Side-chain substitutions in a nanobody against a bacterial target

The starting design was a 122-residue nanobody, modelled with all three of its complementarity-determining regions (CDRs) against a bacterial protein designated Immunoglobulin. Residues are numbered sequentially along each chain, rather than by an antibody scheme.

Target sequence, possibly a single domain: MNLTRYEQETIVNYNAGEQTATLYTRDKAVMRKLDALVADFPGTYSLTNQDEVSRTYSFPKSYVSYRKPRAVSAEQRERARVRMTQINSTDNSHKKEKNTYHVE

Starting nanobody: EVQLLESGGGLVQPGGSLRLSCAASGFTFSYYAMSWVRQAPGKGPEWVSGIFFDPDVDYYADSVKGRFTISRDNSKNTLYLQMNSLRAEDTAVYYCAKVKAYINGVEYIDYRGQGTLVTVSS

Predicted structure:
């Protein structure tokens, strides 16, 4: 089934009480990005489910960040000081390849 | 039913090369991550390499990085492993695997094939 651009949704879900976020996506561009993160940082990013149209990933919620807009006008900078405080992502992504492997 | 059939194994001298193939059927191959796992005589299974649905996203165990190349041809439902600069410690049965999940650095597999034997010996 071909998905319209509007059906190619991405949803990031987390809460204040848990330490992990989940990312559900039906967008192949997002899948490519997250797959690369799983491949490069397998101790931090997980691919928890996949089917023909979607993928679900999990990762520490501290990696969700809210970027400051660029090109803010001088007037806007003078009147508003909004700083989204983000937890810097210092992760355990130093190993990519070594897994204790099992076959189900 | 899912079927994975490996081929291309054999006897090769150290420093030699082999190319393994895996013919897949019974599922939509192009949608799923795939991997190669090997098992040396008397040892447990060892993950070798994986590839996601996008052929450009691949990854390798340190022990094979730079020597092995995983690839896939989604039009032929075939997974490949090009093995170069082979060493005695690469001797194992090599299995093609359909990935279920990748969680905390551990790969979970829902299907694997019968395997193809690679022997690296002088």
């Amino acid at each position: 089934m071909n998905l319209t651009r509007y059906e190619q949704e991405t949803i990031v879900n987390y809460n204040a009480g848990e330490q992990t976020a989940t990312l559900y996506t039906r967008d192949k561009a997002v899948m490519r990005k997250l797959d690369a993160l799983v491949a490069d940082f397998p101790g931090t990013y997980s691919l928890t489910n996949q089917d023909e149209v979607s993928r679900t990933y999990s990762f520490p919620k501290s990696y969700v960040s809210y970027r400051k807009p660029r090109a803010v006008s001088a007037e806007q900078r003078e009147r508003a000081r909004v700083r989204m405080t983000q937890i810097n992502s210092t992760d355990n992504s130093h190993k990519k390849e070594k897994n204790t492997y099992h076959v189900e | 039913e899912v079927q994975l059939l490996e081929s291309g194994g054999g006897l090769v001298q150290p420093g030699g090369s082999l190319r393994l193939s895996c013919a897949a059927s019974g599922f939509t191959f192009s949608y799923y991550a795939m991997s190669w796992v090997r098992q040396a005589p008397g040892k447990g299974p060892e993950w070798v390499s994986g590839i996601f649905f996008d052929p450009d996203v691949d990854y390798y165990a340190d022990s094979v990085k730079g020597r092995f190349t995983i690839s896939r041809d989604n039009s032929k439902n075939t997974l490949y492993l090009q093995m170069n600069s082979l060493r005695a410690e690469d001797t194992a049965v090599y299995y093609c695997a359909k990935v279920k999940a990748y969680i905390n650095g551990v790969e979970y597999i829902d299907y694997r094939g019968q395997g193809t034997l690679v022997t690296v010996s002088s």

CDR1 lay against target residues Gln50 to Arg55, and CDR2 covered a helical face running from Lys28 to Ala39. CDR3 made backbone hydrogen bonds to target Pro42, Ser46, Leu47 and Gln50, while its far end and several framework residues met the target's C-terminal tail. All structures were computer models, and the effects on binding were predicted from them, not measured.

The first candidate changed valine 57 to isoleucine in CDR2, and its predicted affinity was higher. Valine had rested against Asp35 and Ala36 of the target helix; isoleucine, one carbon larger, lay against Arg32 and Asp35. The extra reach probably let it use the hydrocarbon stem of the arginine. This candidate became the working design.

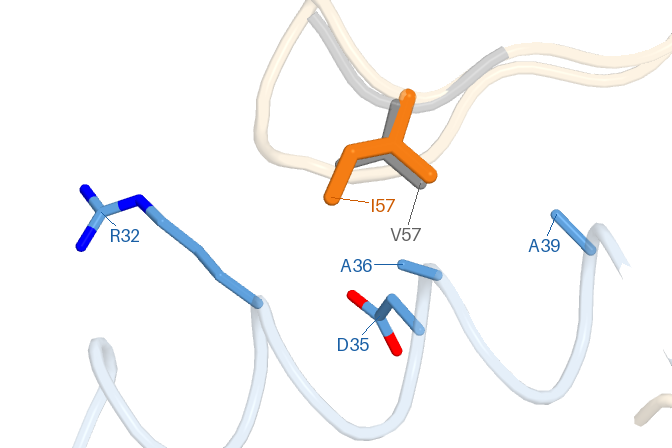
Valine 57 (gray, the old side chain) to isoleucine (orange, the new), with target Arg32, Asp35, Ala36 and Ala39 in blue. In every panel, a dashed line is a polar contact in that particular model; some don't hold up in repeat predictions, and the text doesn't count them.

Changing tyrosine 32 to tryptophan in CDR1 gave a far lower predicted affinity. Tyrosine had lain along target Gln50, Asp51 and Glu52 and hydrogen-bonded to the Glu52 backbone. Tryptophan lost both interactions with Glu52, a likely cause of the decline. Elsewhere, a backbone hydrogen bond to target Gln50 passed from binder Ala33 to Lys100, and binder Tyr31 gained contact with target Met1.

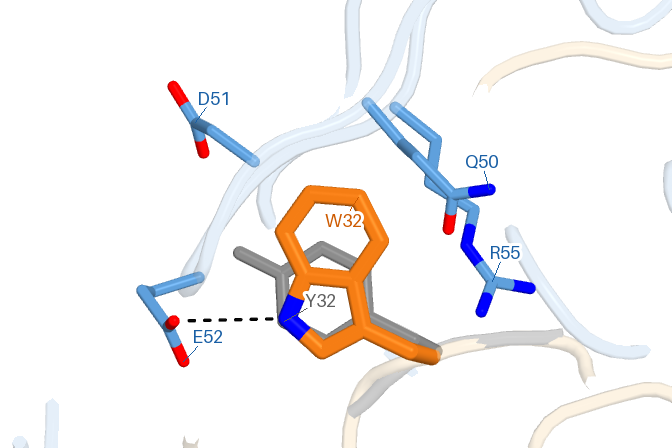
Tyrosine 32 to tryptophan, with target Gln50, Asp51, Glu52 and Arg55.

With the substitution of tyrosine 59 to phenylalanine in CDR2, predicted affinity was higher. Both rings sat against target Ala39, so the contacts did not explain the gain, although dropping a hydroxyl may have suited this nonpolar spot. The working design now carried Ile57 and Phe59.

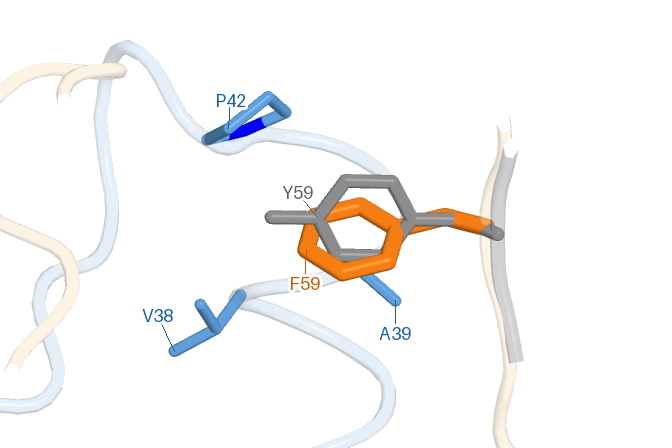
Tyrosine 59 to phenylalanine, with target Val38, Ala39 and Pro42.

Taking isoleucine 57 to phenylalanine made predicted affinity much lower. In the updated working design, isoleucine touched target Arg32, Asp35 and Ala36. The ring gave up Asp35, and binder Tyr102 lost its packing against target Leu47. A rigid aromatic group was apparently too bulky for this part of the helix, and isoleucine stayed.

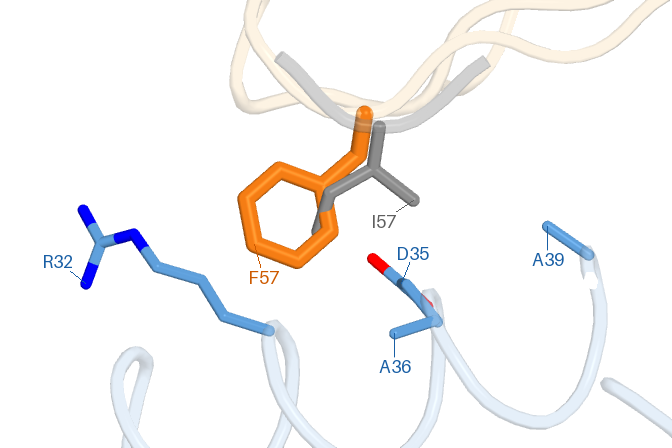
Isoleucine 57 to phenylalanine, beside target Arg32, Asp35, Ala36 and Ala39.

The candidate that changed phenylalanine 52 to tyrosine, also in CDR2, had a far lower predicted affinity. Phenylalanine had fitted against target Asp35, Val38 and Ala39. The tyrosine could not be placed reliably, so there were no new contacts to interpret, and a lack of room for the hydroxyl is only a conjecture.

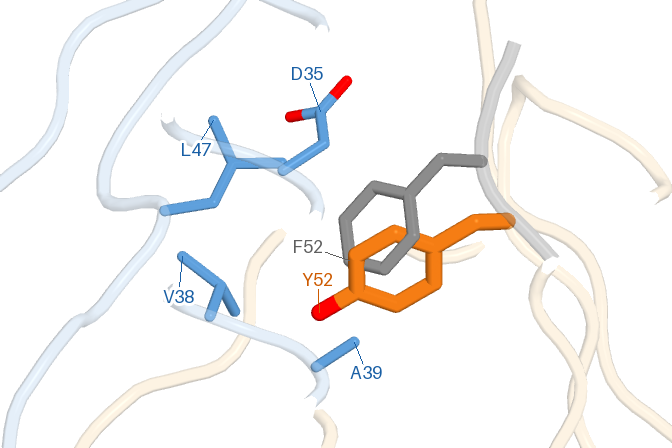
Phenylalanine 52 to tyrosine, with target Asp35, Val38, Ala39 and Leu47.

At the neighboring position, phenylalanine 53 to tryptophan lowered predicted affinity sharply. Tryptophan kept the contacts with target Lys28, Met31 and Arg32 and even added a hydrogen bond to Asp35. The contacts alone thus failed to account for the loss; the larger ring may have fitted the helix less comfortably.

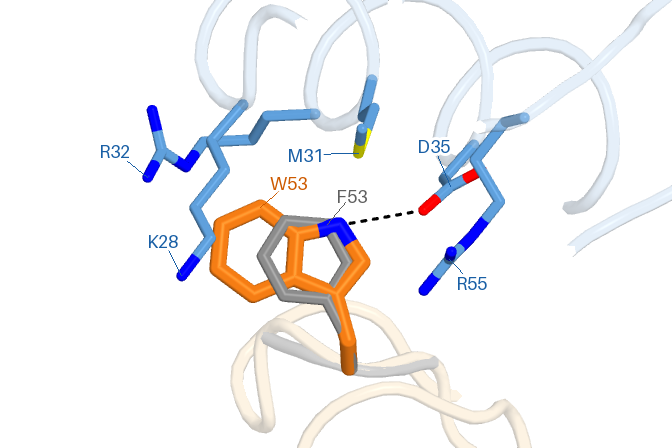
Phenylalanine 53 to tryptophan, with target Lys28, Met31, Arg32 and Asp35.

In CDR3, alanine 101 to arginine gave a much lower predicted affinity. Alanine had simply touched Thr48 on a target strand. Arginine kept that contact, hydrogen-bonded to the Thr48 backbone and formed a salt bridge with target Glu104. Confining a long, charged side chain and stripping away its water may have cost more than these bonds returned.

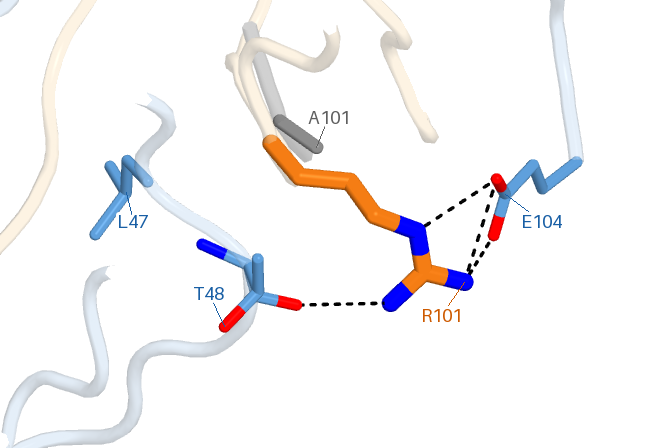
Alanine 101 to arginine, with target Leu47, Thr48 and Glu104.

When the substitution was aspartate 54 to asparagine, in CDR2, predicted affinity was lower. Asparagine is nearly the same shape as aspartate and still touched target Arg32, but being neutral it could not preserve the salt bridge. The missing charge was the likeliest cause, though contacts also shifted around binder Tyr31 and Tyr102.

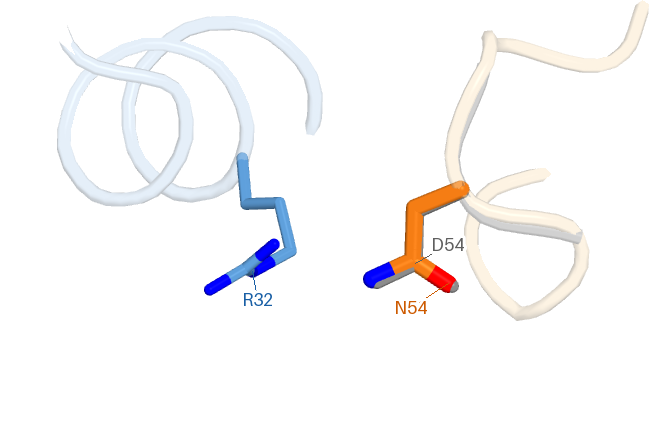
Aspartate 54 to asparagine, beside target Arg32.

Changing alanine 101 to leucine left predicted affinity far lower than that of the working design. Leucine met only target Thr48, as alanine had. Since a charged and a nonpolar replacement both fared badly, size seemed the common difficulty, perhaps because the neighboring CDR3 backbone must approach the target strand closely.

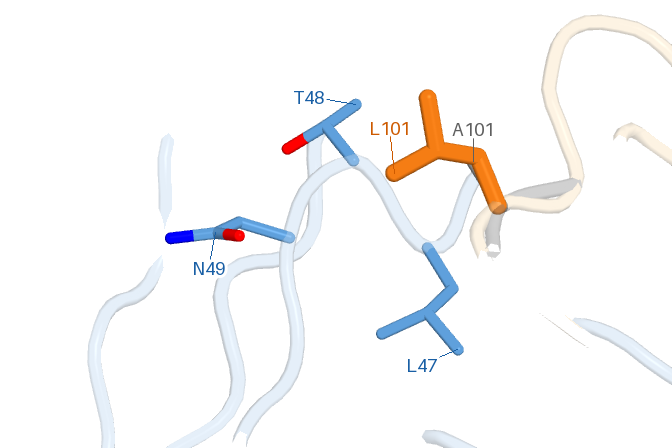
Alanine 101 to leucine, with target Leu47, Thr48 and Asn49.

Tyrosine 32 to tryptophan was then tried with Phe59 in place, and predicted affinity was again far lower. This time tryptophan stayed against all of target Gln50, Asp51 and Glu52, but it still lacked the hydrogen bond to the Glu52 backbone. That loss, shared by both candidates, suggested a specific role for the tyrosine hydroxyl.

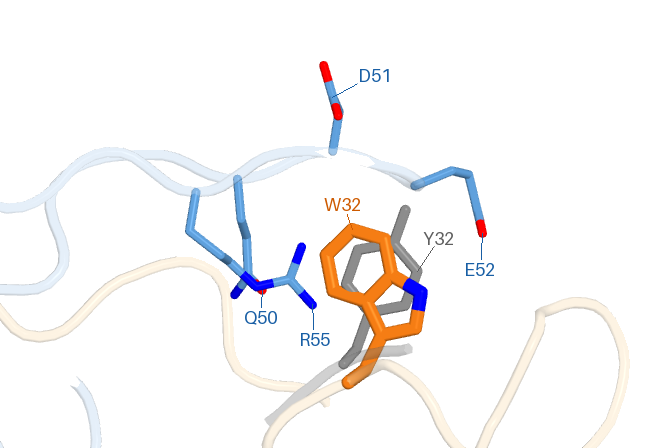
Tyrosine 32 to tryptophan, near target Gln50, Asp51, Glu52 and Arg55.

For phenylalanine 59 to tryptophan, predicted affinity was essentially unchanged. The larger ring kept target Ala39 and extended to Pro42. The site appeared to have room to spare, but the added contact brought no clear benefit, and the working design kept phenylalanine.

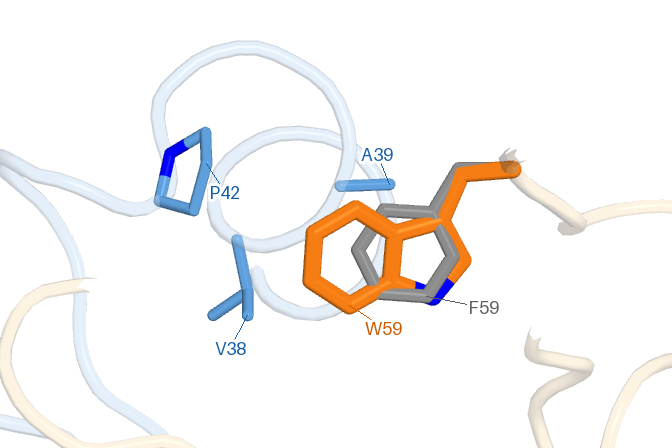
Phenylalanine 59 to tryptophan, with target Val38, Ala39 and Pro42.

Isoleucine 57 to glutamine produced a candidate of lower predicted affinity. Glutamine touched target Arg32 and hydrogen-bonded to its backbone, but abandoned Asp35 and Ala36. One polar bond seemed a poor exchange for the fit of a branched aliphatic side chain across a turn of helix.

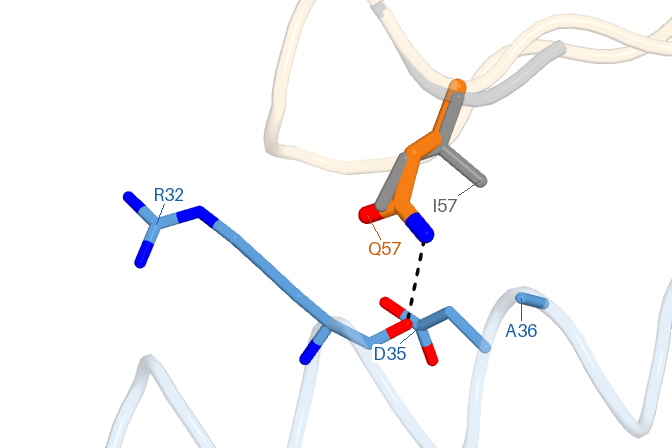
Isoleucine 57 to glutamine, with target Arg32, Asp35 and Ala36.

In CDR1, tyrosine 31 to tryptophan left predicted affinity about the same. Tyrosine had touched target Glu52 and bonded through its own backbone to Arg55. Tryptophan retained both interactions, spread over target Lys28, Met31, Asp51, Val53 and Arg55, and hydrogen-bonded to the backbones of Asp51 and Glu52. The cost of covering charged groups may have offset the wider footprint. Tyrosine was retained.

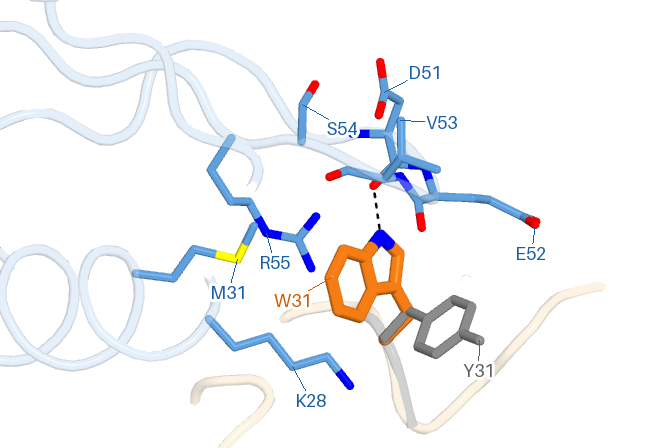
Tyrosine 31 to tryptophan, with target Lys28, Met31 and Asp51 through Arg55.

After the change of phenylalanine 53 to tyrosine, predicted affinity was lower. Tyrosine remained against target Lys28 and Met31 and gained a hydrogen bond to the Lys28 backbone, but no longer touched Arg32. Satisfying the hydroxyl may have drawn the ring out of its better position.

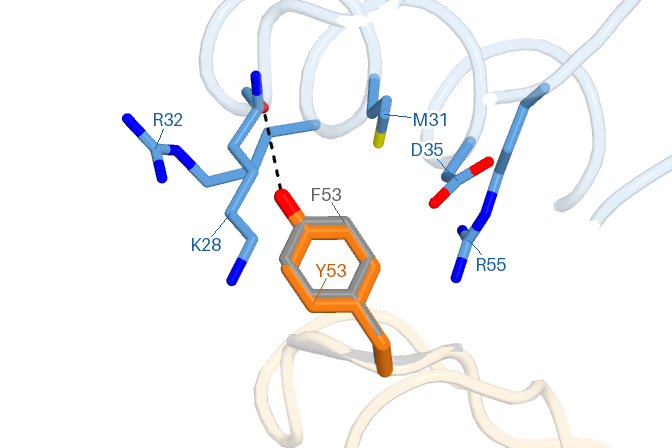
Phenylalanine 53 to tyrosine, with target Lys28, Met31, Arg32 and Asp35.

Glycine 105 to valine, in CDR3, resulted in a much lower predicted affinity. The main-chain hydrogen bond with Pro42, in a target loop, survived, and valine added packing against that proline. However, the nanobody shifted on the target, and its Tyr102 lost packing against target Leu47. The original fit probably depended on glycine's small size or backbone freedom.

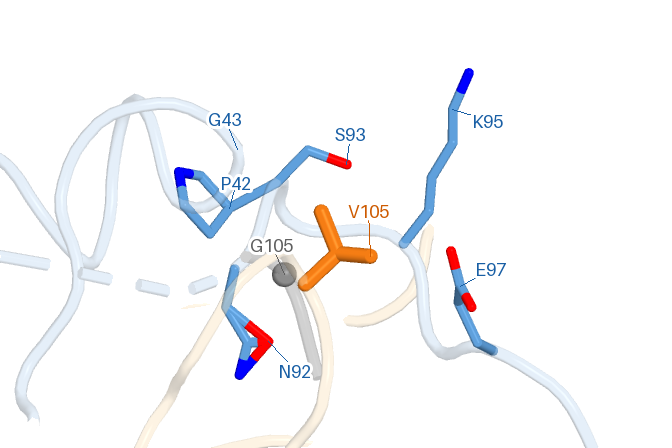
Glycine 105 to valine, with target Pro42, Gly43, Asn92, Ser93, Lys95 and Glu97.

A candidate changing aspartate 54 to glutamate had lower predicted affinity. Both the packing and the salt bridge with target Arg32 persisted, and binder Phe53 gained contact with target Arg55, so no lost contact explained the result. Taken with the asparagine candidate, it implied that length mattered here as well as charge.

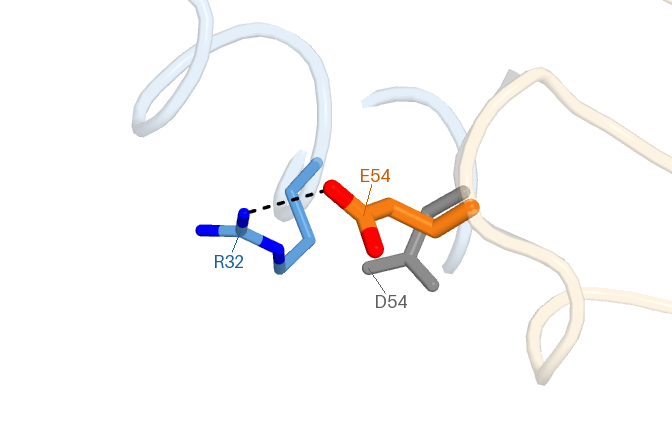
Aspartate 54 to glutamate, beside target Arg32.

With phenylalanine 53 to glutamine, predicted affinity was far lower. Glutamine left target Lys28, Met31 and Arg32 altogether, instead touching and hydrogen-bonding to Arg55. The methionine and the stems of the lysine and arginine offer a hydrophobic patch, which a polar amide was presumably ill suited to cover.

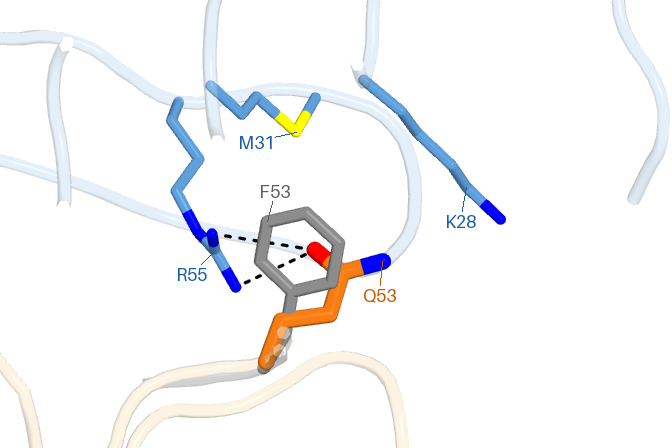
Phenylalanine 53 to glutamine, with target Lys28, Met31 and Arg55.

Changing phenylalanine 53 to proline lowered predicted affinity. Proline also vacated the helical patch and touched only target Arg55, again suggesting that the phenyl ring's packing was valuable. The contacts did not reveal why the penalty was milder than with glutamine or tryptophan.

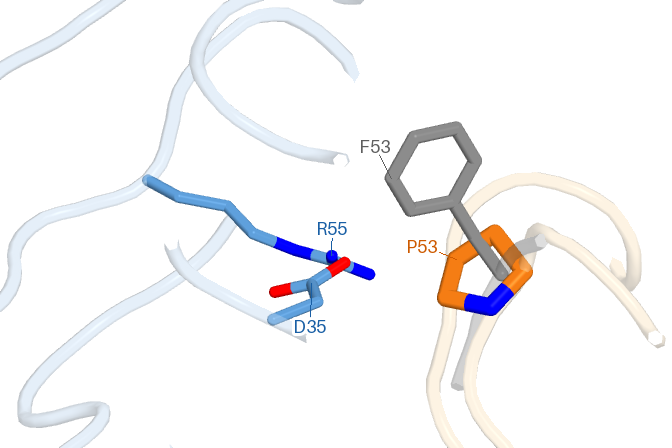
Phenylalanine 53 to proline, with target Asp35 and Arg55.

The best design overall carried two CDR2 substitutions, valine 57 to isoleucine and tyrosine 59 to phenylalanine. Its predicted affinity was far higher than that of the starting design, and its interface was modelled with confidence. The early contacts with the target's tail were absent from this model.

Final nanobody: EVQLLESGGGLVQPGGSLRLSCAASGFTFSYYAMSWVRQAPGKGPEWVSGIFFDPDIDFYADSVKGRFTISRDNSKNTLYLQMNSLRAEDTAVYYCAKVKAYINGVEYIDYRGQGTLVTVSS

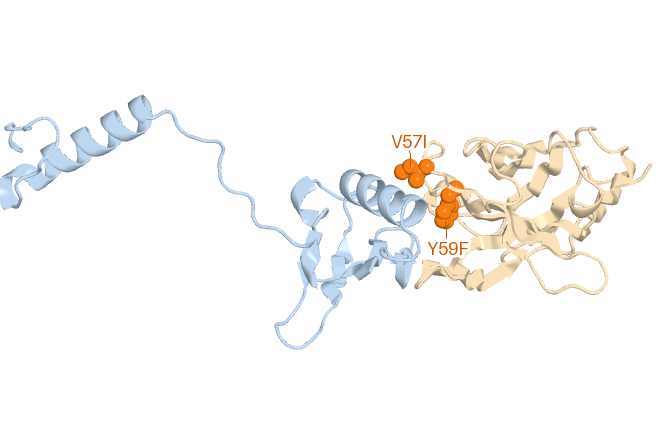
The final complex, with the target in pale blue, the nanobody in pale orange, and its Ile57 and Phe59 side chains as orange spheres.

Against this target, the predictions favored a closely fitted, mostly hydrophobic CDR2 on the helix. That meant phenylalanine at binder positions 52 and 53, isoleucine at 57, and phenylalanine or tryptophan at 59, with the short, charged Asp54 paired to target Arg32. In CDR1 they favored Tyr32, hydrogen-bonded to the backbone of target Glu52, whereas position 31 accepted either tyrosine or tryptophan. CDR3 held on largely through the backbone hydrogen bonds of Val99, Tyr102, Asn104 and Gly105, and did best with the small Ala101 and Gly105 left in place. The predictions argued against extra bulk at binder positions 32, 53, 101 and 105, an aromatic ring at 57, and added polar groups at 52, 53 and 57, even where the substitution brought a new hydrogen bond or salt bridge.